The surface to be covered here is crowded with positive charge. Several arginines and a lysine lie around a patch of tyrosines, serines and an isoleucine, with only a couple of acidic side chains among them. A binder has to answer the charge, cover the aromatic rings and leave few polar groups without a partner, all with the same two helices. The target is the ferric uptake regulation protein from Acinetobacter, or one domain of it, a member of a family of iron-responsive gene regulators. The binder is a 94-residue minibinder.

Target sequence: MESNNLEEVVLNILKKAKMRATLPRIHVVQTLIEADKEITAYEIERKVAQKNSKNVYISTIYSSLRALEMAGVIQRFKIGDQQAYYSIKKQNGSIRLYCEECEKTYLLDNDNIEKDILDISKTRNISIKSFSVFIQIKCEECMEKKQN
Starting binder sequence: NERLEALLASLIEYEEDLRFVVAQMLDDNSSLSPRRRRRILRQMLEEQREQFREKYEELEEILRRAGRRRLLREAEEVYEEFEEEIEEIEEEYQ

Computed backbone of the complex, before any changes:
């Protein structure tokens, strides 16, 4: 029941983006929706392979990511020399914390930061389509470990 | 006939995407040491060769059975271009 709803959501997303619904594209979009966070191309490949019990080449994942990004279905972001992350493209945007030591990601719910970002359009003649903020941190767990 | 043209177009798209897929993967992993990036690159190129060969052999078999010599020559040219591109990428990152 729930898997049928997700498949319908994915097919509708691809249809609205005027994309052919190839199996790799469906699997990548499903994986990103289920993750509900930013993940790497290798994490996508691993999750797709686990779910389908079939060899999936990383090159097939990248070809799918290219097509999906060009169609505006997903977004990629990268901070400096850090690993790149992928997610479903969101209209408003997201603010996430990333601990590079334990690699955990946290959703930051901060109305002031979001408001300040959206307010850029009020002082400039621009329209904000979307945004992504990725903040590198050292999380509380990692801070405690290093004190020993 | 339309199926054969679609298969050939798919093969061409795969060859045309090669540089982008390689560039994106290398950029995604720019934090790794050059040695690790070269190892990942070699593995990816081997995967690309295997996938391309599978697509090509399927198309070649169909085209030979259908007697479509012109399309077969075009497919062979795409395969040669793909192999040349692979070699160029390998030399670039030696």
């Amino acid at each position: 029941m729930e898997s049928n709803n997700l498949e319908e959501v994915v097919l509708n997303i691809l249809k609205k983006a005027k994309m052919r619904a190839t199996l790799p594209r469906i699997h990548v979009v499903q994986t990103l929706i289920e993750a509900d966070k930013e993940i790497t191309a290798y994490e996508i490949e691993r999750k797709v392979a686990q779910k389908n019990s079939k060899n999936v080449y990383i090159s097939t994942i990248y070809s799918s990511l290219r097509a999906l990004e060009m169609a505006g279905v997903i977004q990629r972001f990268k901070i400096g020399d850090q690993q790149a992350y992928y997610s479903i493209k969101k209209q408003n945007g997201s603010i996430r914390l990333y601990c590079e030591e334990c690699e955990k990601t946290y959703l930051l719910d901060n109305d002031n930061i979001e408001k300040d970002i959206l307010d850029i359009s009020k002082t400039r003649n621009i329209s904000i389509k979307s945004f992504s903020v990725f903040i590198q941190i050292k999380c509380e767990e990692c801070m405690e470990k290093k004190q020993n | 006939n339309e199926r054969l043209e679609a298969l050939l177009a798919s093969l061409i798209e795969y060859e045309e995407d090669l540089r982008f897929v390689v560039a994106q993967m290398l950029d995604d992993n720019s934090s790794l040491s050059p040695r690790r990036r070269r190892r990942i690159l070699r593995q990816m190129l081997e995967e690309q060769r295997e996938q391309f060969r599978e697509k090509y052999e399927e198309l070649e078999e169909i085209l030979r059975r259908a007697g479509r010599r012109r399309l077969l020559r075009e497919a062979e040219e795409v395969y040669e271009e793909f192999e040349e591109e692979i070699e160029e990428i390998e030399e670039e990152y030696q």

No measured affinities support anything below: the structures are modelled, and every outcome is a prediction.

In the starting model, helix 1 of the binder brings acids to the basic side chains. D17 pairs with the target's R66, while D27 and D28 both pair with its R76. D28 also hydrogen-bonds to the target's Y62 and Y86. Between these acids, F20 lies against the target's R66, and V21, Q24 and M25 cover its Y62. Helix 2 of the binder works the other edge, where M44, E47, Q48, E50 and Q51 meet the target's Y57, S59, T60 and Y62. This design is the first running best.

The first round tries a single edit on helix 2, Q48Y. The old Q48 rests against the target's S59 and makes no hydrogen bond there. Scoring the Q48Y variant gives a predicted verdict of inconsequential, so the running best stays as it is. Y48 still rests on the target's S59 and picks up no other partner. The likely reason is that the larger ring finds nothing new to cover.

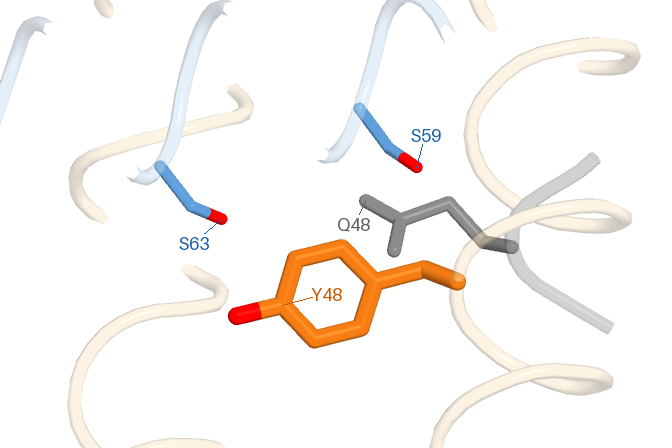
Q48Y in close-up, with the old side chain in gray, the new one in orange, and the target's S59 and S63 in blue. Only one of the repeated predictions is pictured each time, with dashes for its possible hydrogen bonds; the text counts only contacts that most of the models share.

The next edit, E47Y, sits one position earlier on helix 2. E47 lies against the target's Y57, near its S59. Owing to E47Y, the complex is predicted to weaken by a large margin, and the edit is dropped. The model no longer settles on a dependable placement, so there are no new contacts to read. An inference from size alone is that a tyrosine is too bulky for the room available beside Y57.

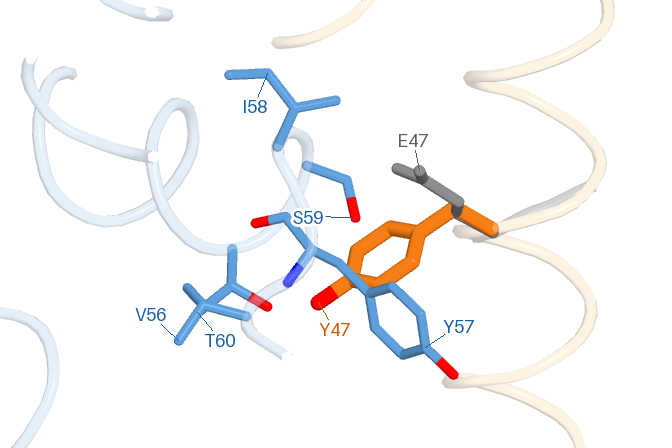
E47Y laid onto the earlier design's pose, with the target's V56, Y57, I58, S59 and T60.

Four edits now arrive together: F20K, D28V, S30V and M44W. In the running best, F20 lies against the target's R66. D28 pairs with R76 and hydrogen-bonds to Y62 and Y86, S30 hydrogen-bonds to K78, and M44 covers S59 and Y62, all on the target. For this binder, the set is predicted to hinder binding badly, and the running best is kept. Again no reliable pose comes out, and nothing separates the four edits. The loss of D28's negative charge opposite R76 is a plausible contributor.

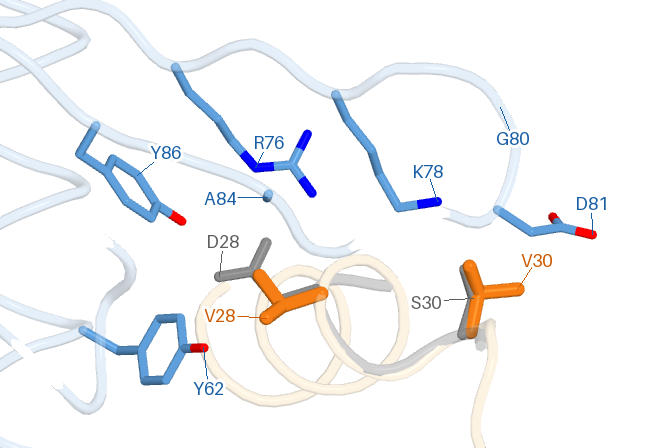
D28V and S30V laid onto the earlier design's pose, with the target's Y62, R76, K78, G80, D81, A84 and Y86.

Back on helix 2, this round makes one edit, Q51M. Q51 touches the target's Y57 and hydrogen-bonds to its S59 and T60. Scoring the Q51M variant, the model returns a computed verdict of inconsequential, and the running best does not move. M51 keeps the contact with Y57 but gives up both hydrogen bonds. Perhaps those bonds are worth little overall, or the greasier side chain makes up for them on the ring.

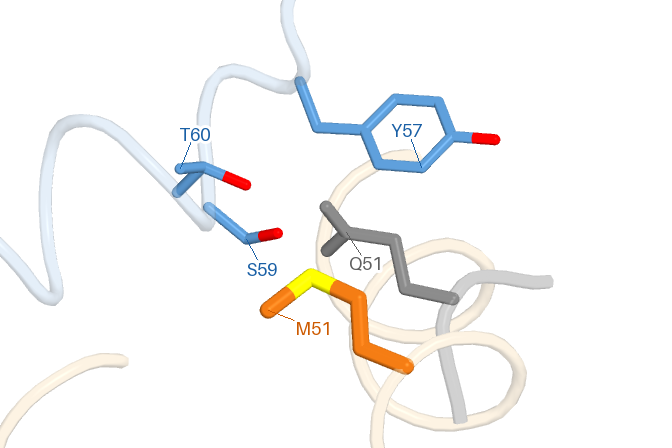
Q51M in close-up, with the target's Y57, S59 and T60.

Helix 1 takes the next edit, Q24R. Q24 lies on the target's Y62 and R76 and hydrogen-bonds to Y86. Arginine brings a positive charge into a neighborhood that already holds R76, though the target's acidic E69 is also close by. Owing to Q24R, the complex is predicted to strengthen, a plain gain, and the edit is carried forward. R24 still covers Y62 and R76. It loses the bond to Y86, gains a salt bridge with E69, and sits close to R76's like charge. Nearby, N29 gains a hydrogen bond to the target's Q83, while E50 on helix 2 loses its bond to Y57. The E69 pair probably outweighs the repulsion from R76.

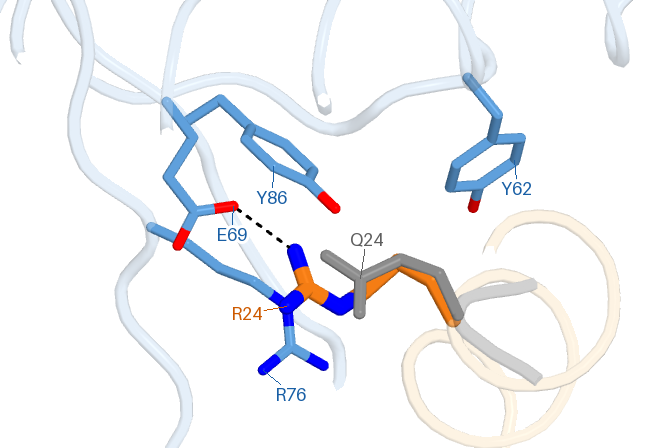
Q24R in close-up, with the target's Y62, E69, R76 and Y86.

From this new running best come four edits: R24S, M25F, E47Q and E57D. R24 holds the contacts just described, M25 covers the target's Y62, E47 lies on its Y57, and E57 has no steady contact with the target. For this binder, the combination is expected to hinder binding, a plain loss, so none of it is kept. S24 retains only Y62. F25 stays on Y62, and D57 touches nothing steadily. Q47 looks well placed, on Y57 and S59 with hydrogen bonds to S59's side chain and backbone. The shortened, uncharged residue at 24, which can no longer reach E69, is the likeliest weak point, but the round does not isolate it.

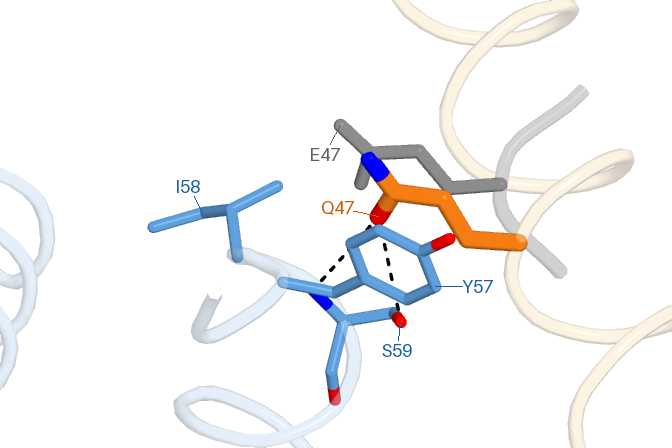
E47Q in close-up, with the target's Y57, I58 and S59.

M25F returns in different company, alongside Q51T and E61R. M25 covers the target's Y62, Q51 touches Y57 and bonds to S59 and T60, and E61 has no steady contact. Scoring the three-edit variant, the predicted verdict is beneficial, by a large margin, and it becomes the running best. F25 now reaches the target's I58 as well as Y62. T51 has only marginal contact with Y57 and T60, and R61 touches nothing steadily. Elsewhere, E13 gains a salt bridge with the target's R20, E47 a hydrogen bond to S59, and S30 one to D81's side chain. An aromatic ring suits the greasy, aromatic surface near position 25, which may account for part of the gain, but the edits are not separated.

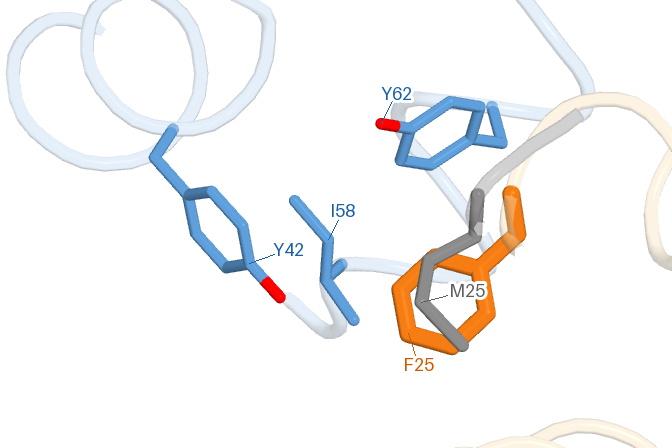
M25F in close-up, with the target's Y42, I58 and Y62.

The next set is R24Q, D27Y, D28L and Q48N. R24 pairs with the target's E69. D27 pairs with R76 and hydrogen-bonds to K78 through its backbone. D28 pairs with R76 and bonds to Y62 and Y86, while Q48 only grazes S59. Owing to these edits, the complex is predicted to weaken severely, and the running best stands. No trustworthy placement emerges. The set removes two negative charges facing R76, and that is the most plausible cause, though it remains an inference from a bundle.

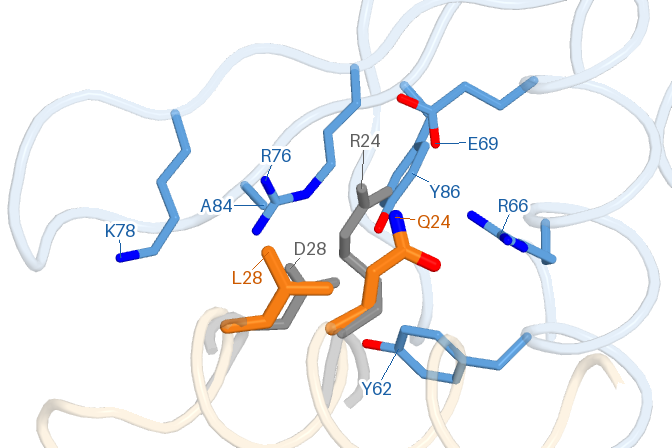
R24Q and D28L laid onto the earlier design's pose, with the target's Y62, R66, E69, R76, K78, A84 and Y86.

R24Q appears again, now with D28P, E47K and T51K. The roles of R24 and D28 are unchanged. E47 lies on the target's Y57 and hydrogen-bonds to S59 through both its side chain and its backbone, and T51 is at the fringe of Y57 and T60. For this binder, the set is predicted to hinder binding severely, and it is set aside. The model gives no dependable pose, so the contacts cannot assign blame. Proline is a poor fit for a helix and carries no charge for R76, which makes D28P a reasonable suspect.

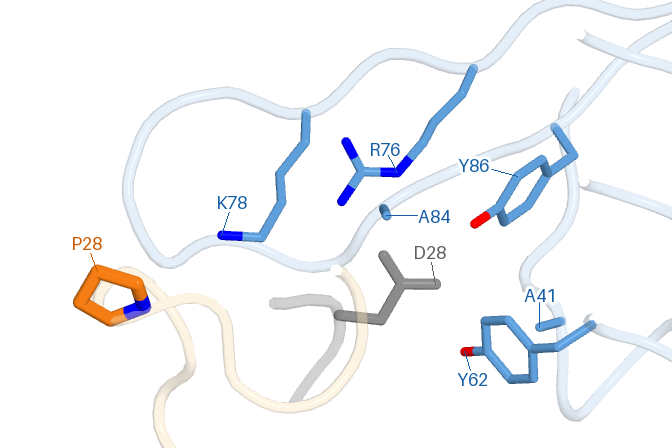
D28P laid onto the earlier design's pose, with the target's A41, Y62, R76, K78, A84 and Y86.

Attention shifts along helix 1 with A9E, E13R and N29P, joined by E47V on helix 2. A9 sits at the edge of the target's R20, E13 forms salt bridges with R20 and R25, and N29 lightly meets Y42 and Y62. E47 has its contacts with Y57 and S59. Scoring the four-edit variant, the computed verdict is detrimental, and strongly so; the running best is unchanged. There is no reliable placement to inspect. E13R would set a positive charge against two arginines, a likely source of trouble, but one of four.

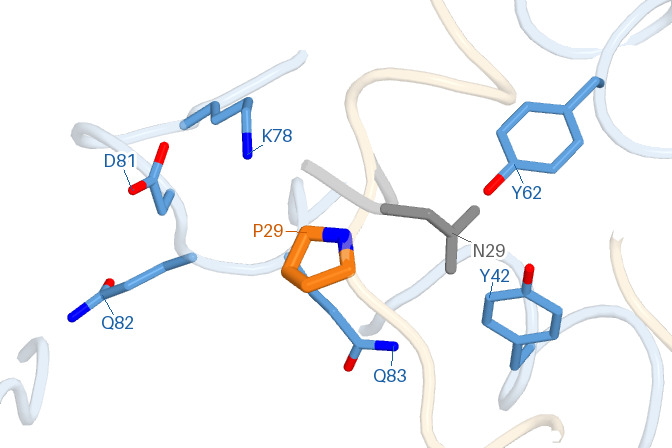
N29P in close-up, with the target's Y42, Y62, K78, D81, Q82 and Q83.

A single edit near the start of helix 1 follows, A6M. A6 has no steady contact with the target. Owing to A6M, the complex is predicted to stay as it was, and the running best is retained. M6 comes only to the fringe of the target's R20. Extra length here probably finds too little surface to matter.

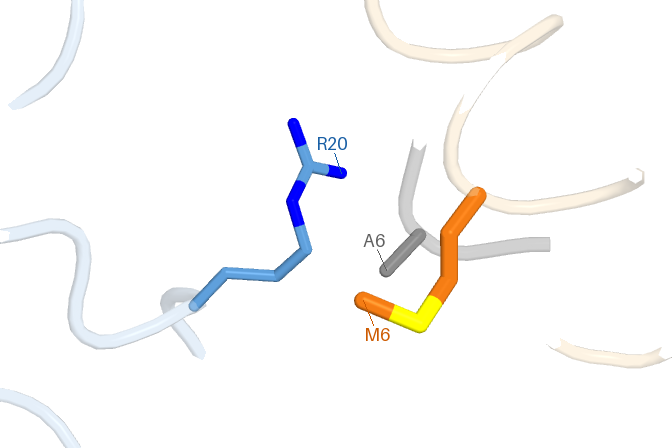
A6M in close-up, with the target's R20.

Three edits come next: E13W, V21L and S31R. E13 bridges to the target's R20 and R25, V21 lies on Y62 and R66, and S31 grazes D81. For this binder, the trio is predicted to hinder binding strongly, and it is not carried forward. Some of the new contacts look attractive: R31 covers the target's D81 and Q82 and forms a salt bridge with its E103, and L21 covers Y62 and S63. But W13 only skims S63, and both of E13's charge pairs are gone. F25 also loses I58, and M44 loses Y62. The missing negative charge at 13 is the likeliest reason, though the edits are tested only together.

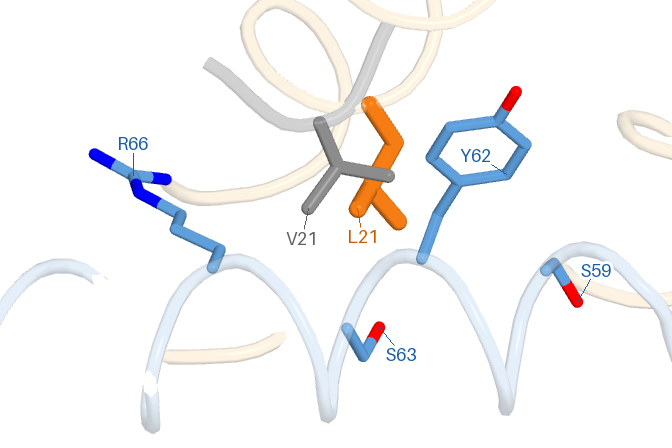
V21L in close-up, with the target's S59, Y62, S63 and R66.

S10D is tried alone. S10 lies at the margin of the target's R20, where an acid might seem a natural partner. Scoring the S10D variant, the predicted verdict is inconsequential, and the running best holds. D10 makes no steady contact at all. A charge that forms no pair with the arginine would be expected to add little.

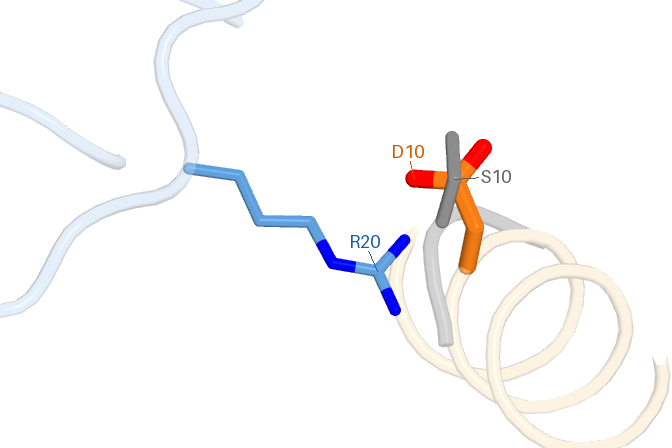
S10D in close-up, with the target's R20.

The next bundle is A9V, E13N and E47G. A9 is near the target's R20, E13 pairs with R20 and R25, and E47 covers Y57 and bonds to S59. Owing to these edits, the complex is predicted to weaken, a plain loss, and the running best remains. V9 and N13 have no steady contact, and G47 barely meets Y57 and S59. D27 gains a salt bridge with the target's K78, but D17 no longer lies on R66, and E50 loses its bond to Y57. With the charge at 13 and the side chain at 47 both removed, either loss could contribute.

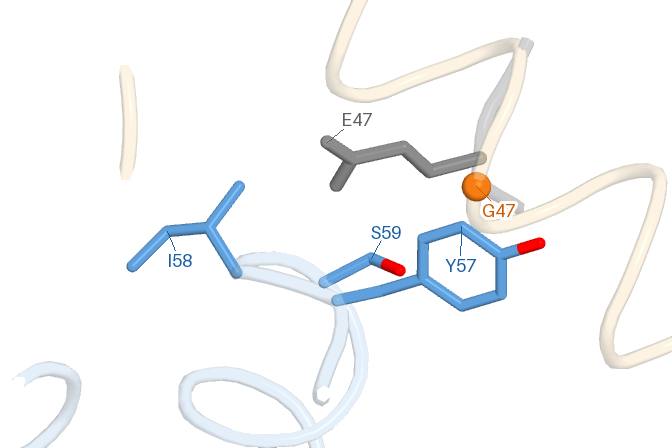
E47G in close-up, with the target's Y57, I58 and S59.

Four edits are combined now: F20D, Q43E, M44F and E47Q. F20 lies on the target's R66, Q43 has no steady contact, M44 covers S59 and Y62, and E47 has its usual place on Y57 and S59. For this binder, the combination is predicted to help binding, a plain gain, and it becomes the running best. D20 forms a salt bridge with R66 while still lying against it. F44 covers the target's I58, S59 and Y62. Q47 stays on Y57, bonds to S59's side chain, and now bonds to the backbone of both I58 and S59. E43 touches nothing steadily, and F25 gives up I58. An acid facing R66 is a sound charge match and a likely contributor, but the round cannot rank its edits.

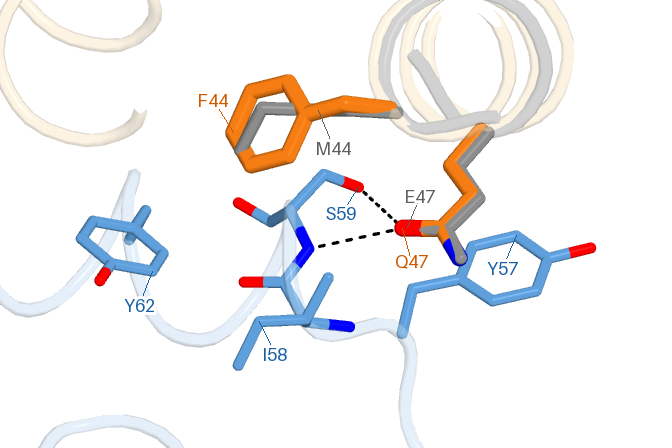
M44F and E47Q in close-up, with the target's Y57, I58, S59 and Y62.

In the loop after helix 1, the edit is S30A. S30 hydrogen-bonds to the target's K78 and D81. Scoring the S30A variant, the modelled verdict is inconsequential, so S30 stays in the running best. A30 keeps contact with D81 but has no side-chain hydrogen bond to offer. The two lost bonds seem to carry little net weight, perhaps because such polar groups are also well satisfied by water.

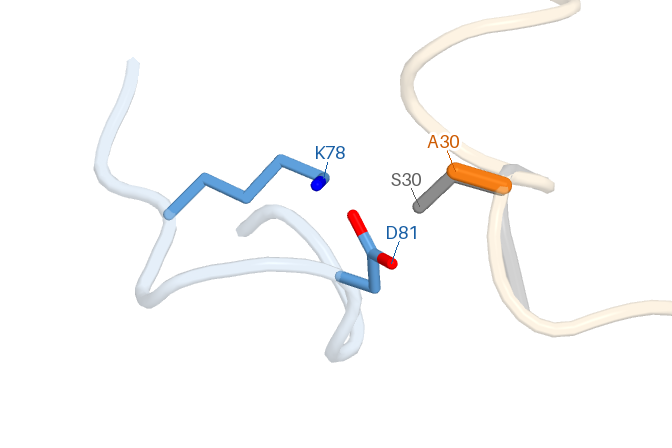
S30A in close-up, with the target's K78 and D81.

Helix 2 then receives E50R. E50 lies on the target's Y57 and hydrogen-bonds to it. Owing to E50R, the complex is predicted to hold as before, and the running best is unaltered. R50 loses the hydrogen bond but remains against the ring. That shared contact with Y57 may be most of what this position offers.

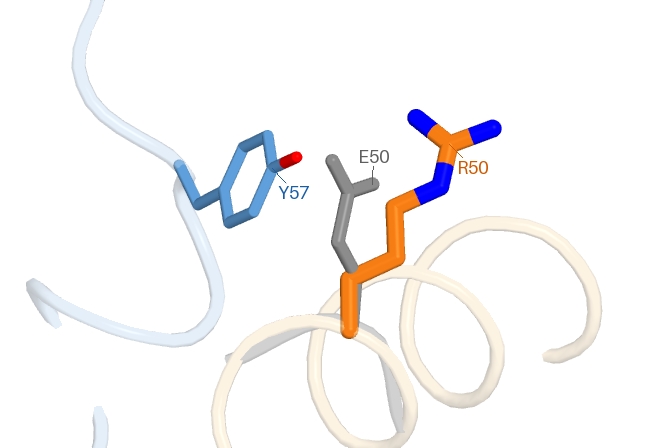
E50R in close-up, with the target's Y57.

Position 24 is revisited with R24L. R24 covers the target's Y62 and R76 and pairs with E69, at the cost of sitting near R76's like charge. For this binder, R24L is predicted to be binding-neutral, and R24 is retained. L24 covers Y62, R66 and R76 without any charge pair. Its added greasy contact, and relief from the repulsion, may offset the loss of E69.

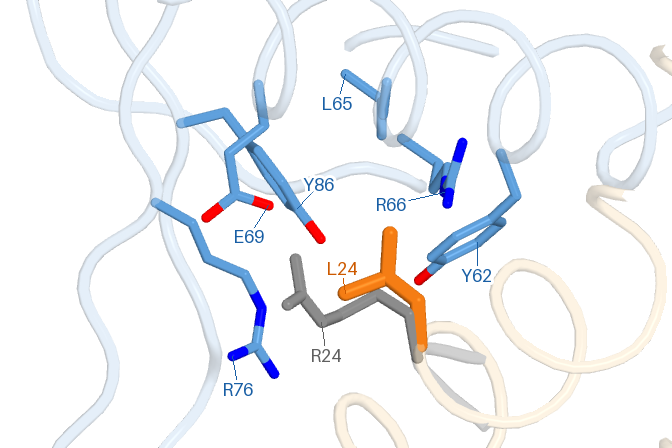
R24L in close-up, with the target's Y62, L65, R66, E69, R76 and Y86.

The running best that carried F20D, Q43E, M44F and E47Q is therefore the overall best. It also keeps Q24R, M25F, Q51T and E61R from earlier rounds. It is predicted to be far better than the start, with a confident modelled interface.

Final binder sequence: NERLEALLASLIEYEEDLRDVVARFLDDNSSLSPRRRRRILREFLEQQRETFREKYEELERILRRAGRRRLLREAEEVYEEFEEEIEEIEEEYQ

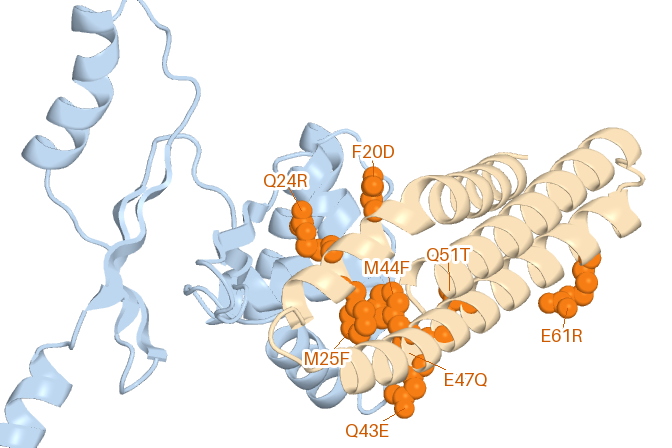
The whole final complex, with the target in pale blue, the binder in pale orange, and the side chains that differ from the start as orange spheres.

What the predictions favor against this target is, first, negative charge along helix 1. E13 faces the target's R20 and R25, D20 faces R66, and D27 and D28 face R76. Every set that replaces E13 or D28 is predicted to lose, though always in company with other edits, so the case is consistent rather than proven. Position 20 accepts an acid in a winning set, while lysine there belongs to a losing one. Position 24 is more flexible: arginine improves on glutamine when tested alone, and leucine matches arginine, so either a charge pair with E69 or a greasy contact appears to serve.

The second need is aromatic cover for the target's Y62 and its surroundings. Phenylalanine at 25 and at 44 appears in winning sets, though F25 also appears in a losing one, and neither is tested alone. On helix 2, position 47 favors a side chain of moderate size that can lie on Y57 and bond around S59. Glutamate and glutamine both do this in good designs, while tyrosine alone is strongly unfavorable. Lysine, valine and glycine there occur only in losing sets.

Positions 6, 10, 30, 48, 50 and 51 tolerate the single edits tried, so they are poor places to look for large gains. The things to avoid are a positive or neutral residue in place of E13, an uncharged one in place of D28, and a bulky ring at 47. A new contact is not enough by itself: S31R gains a salt bridge inside a set that is predicted to fail.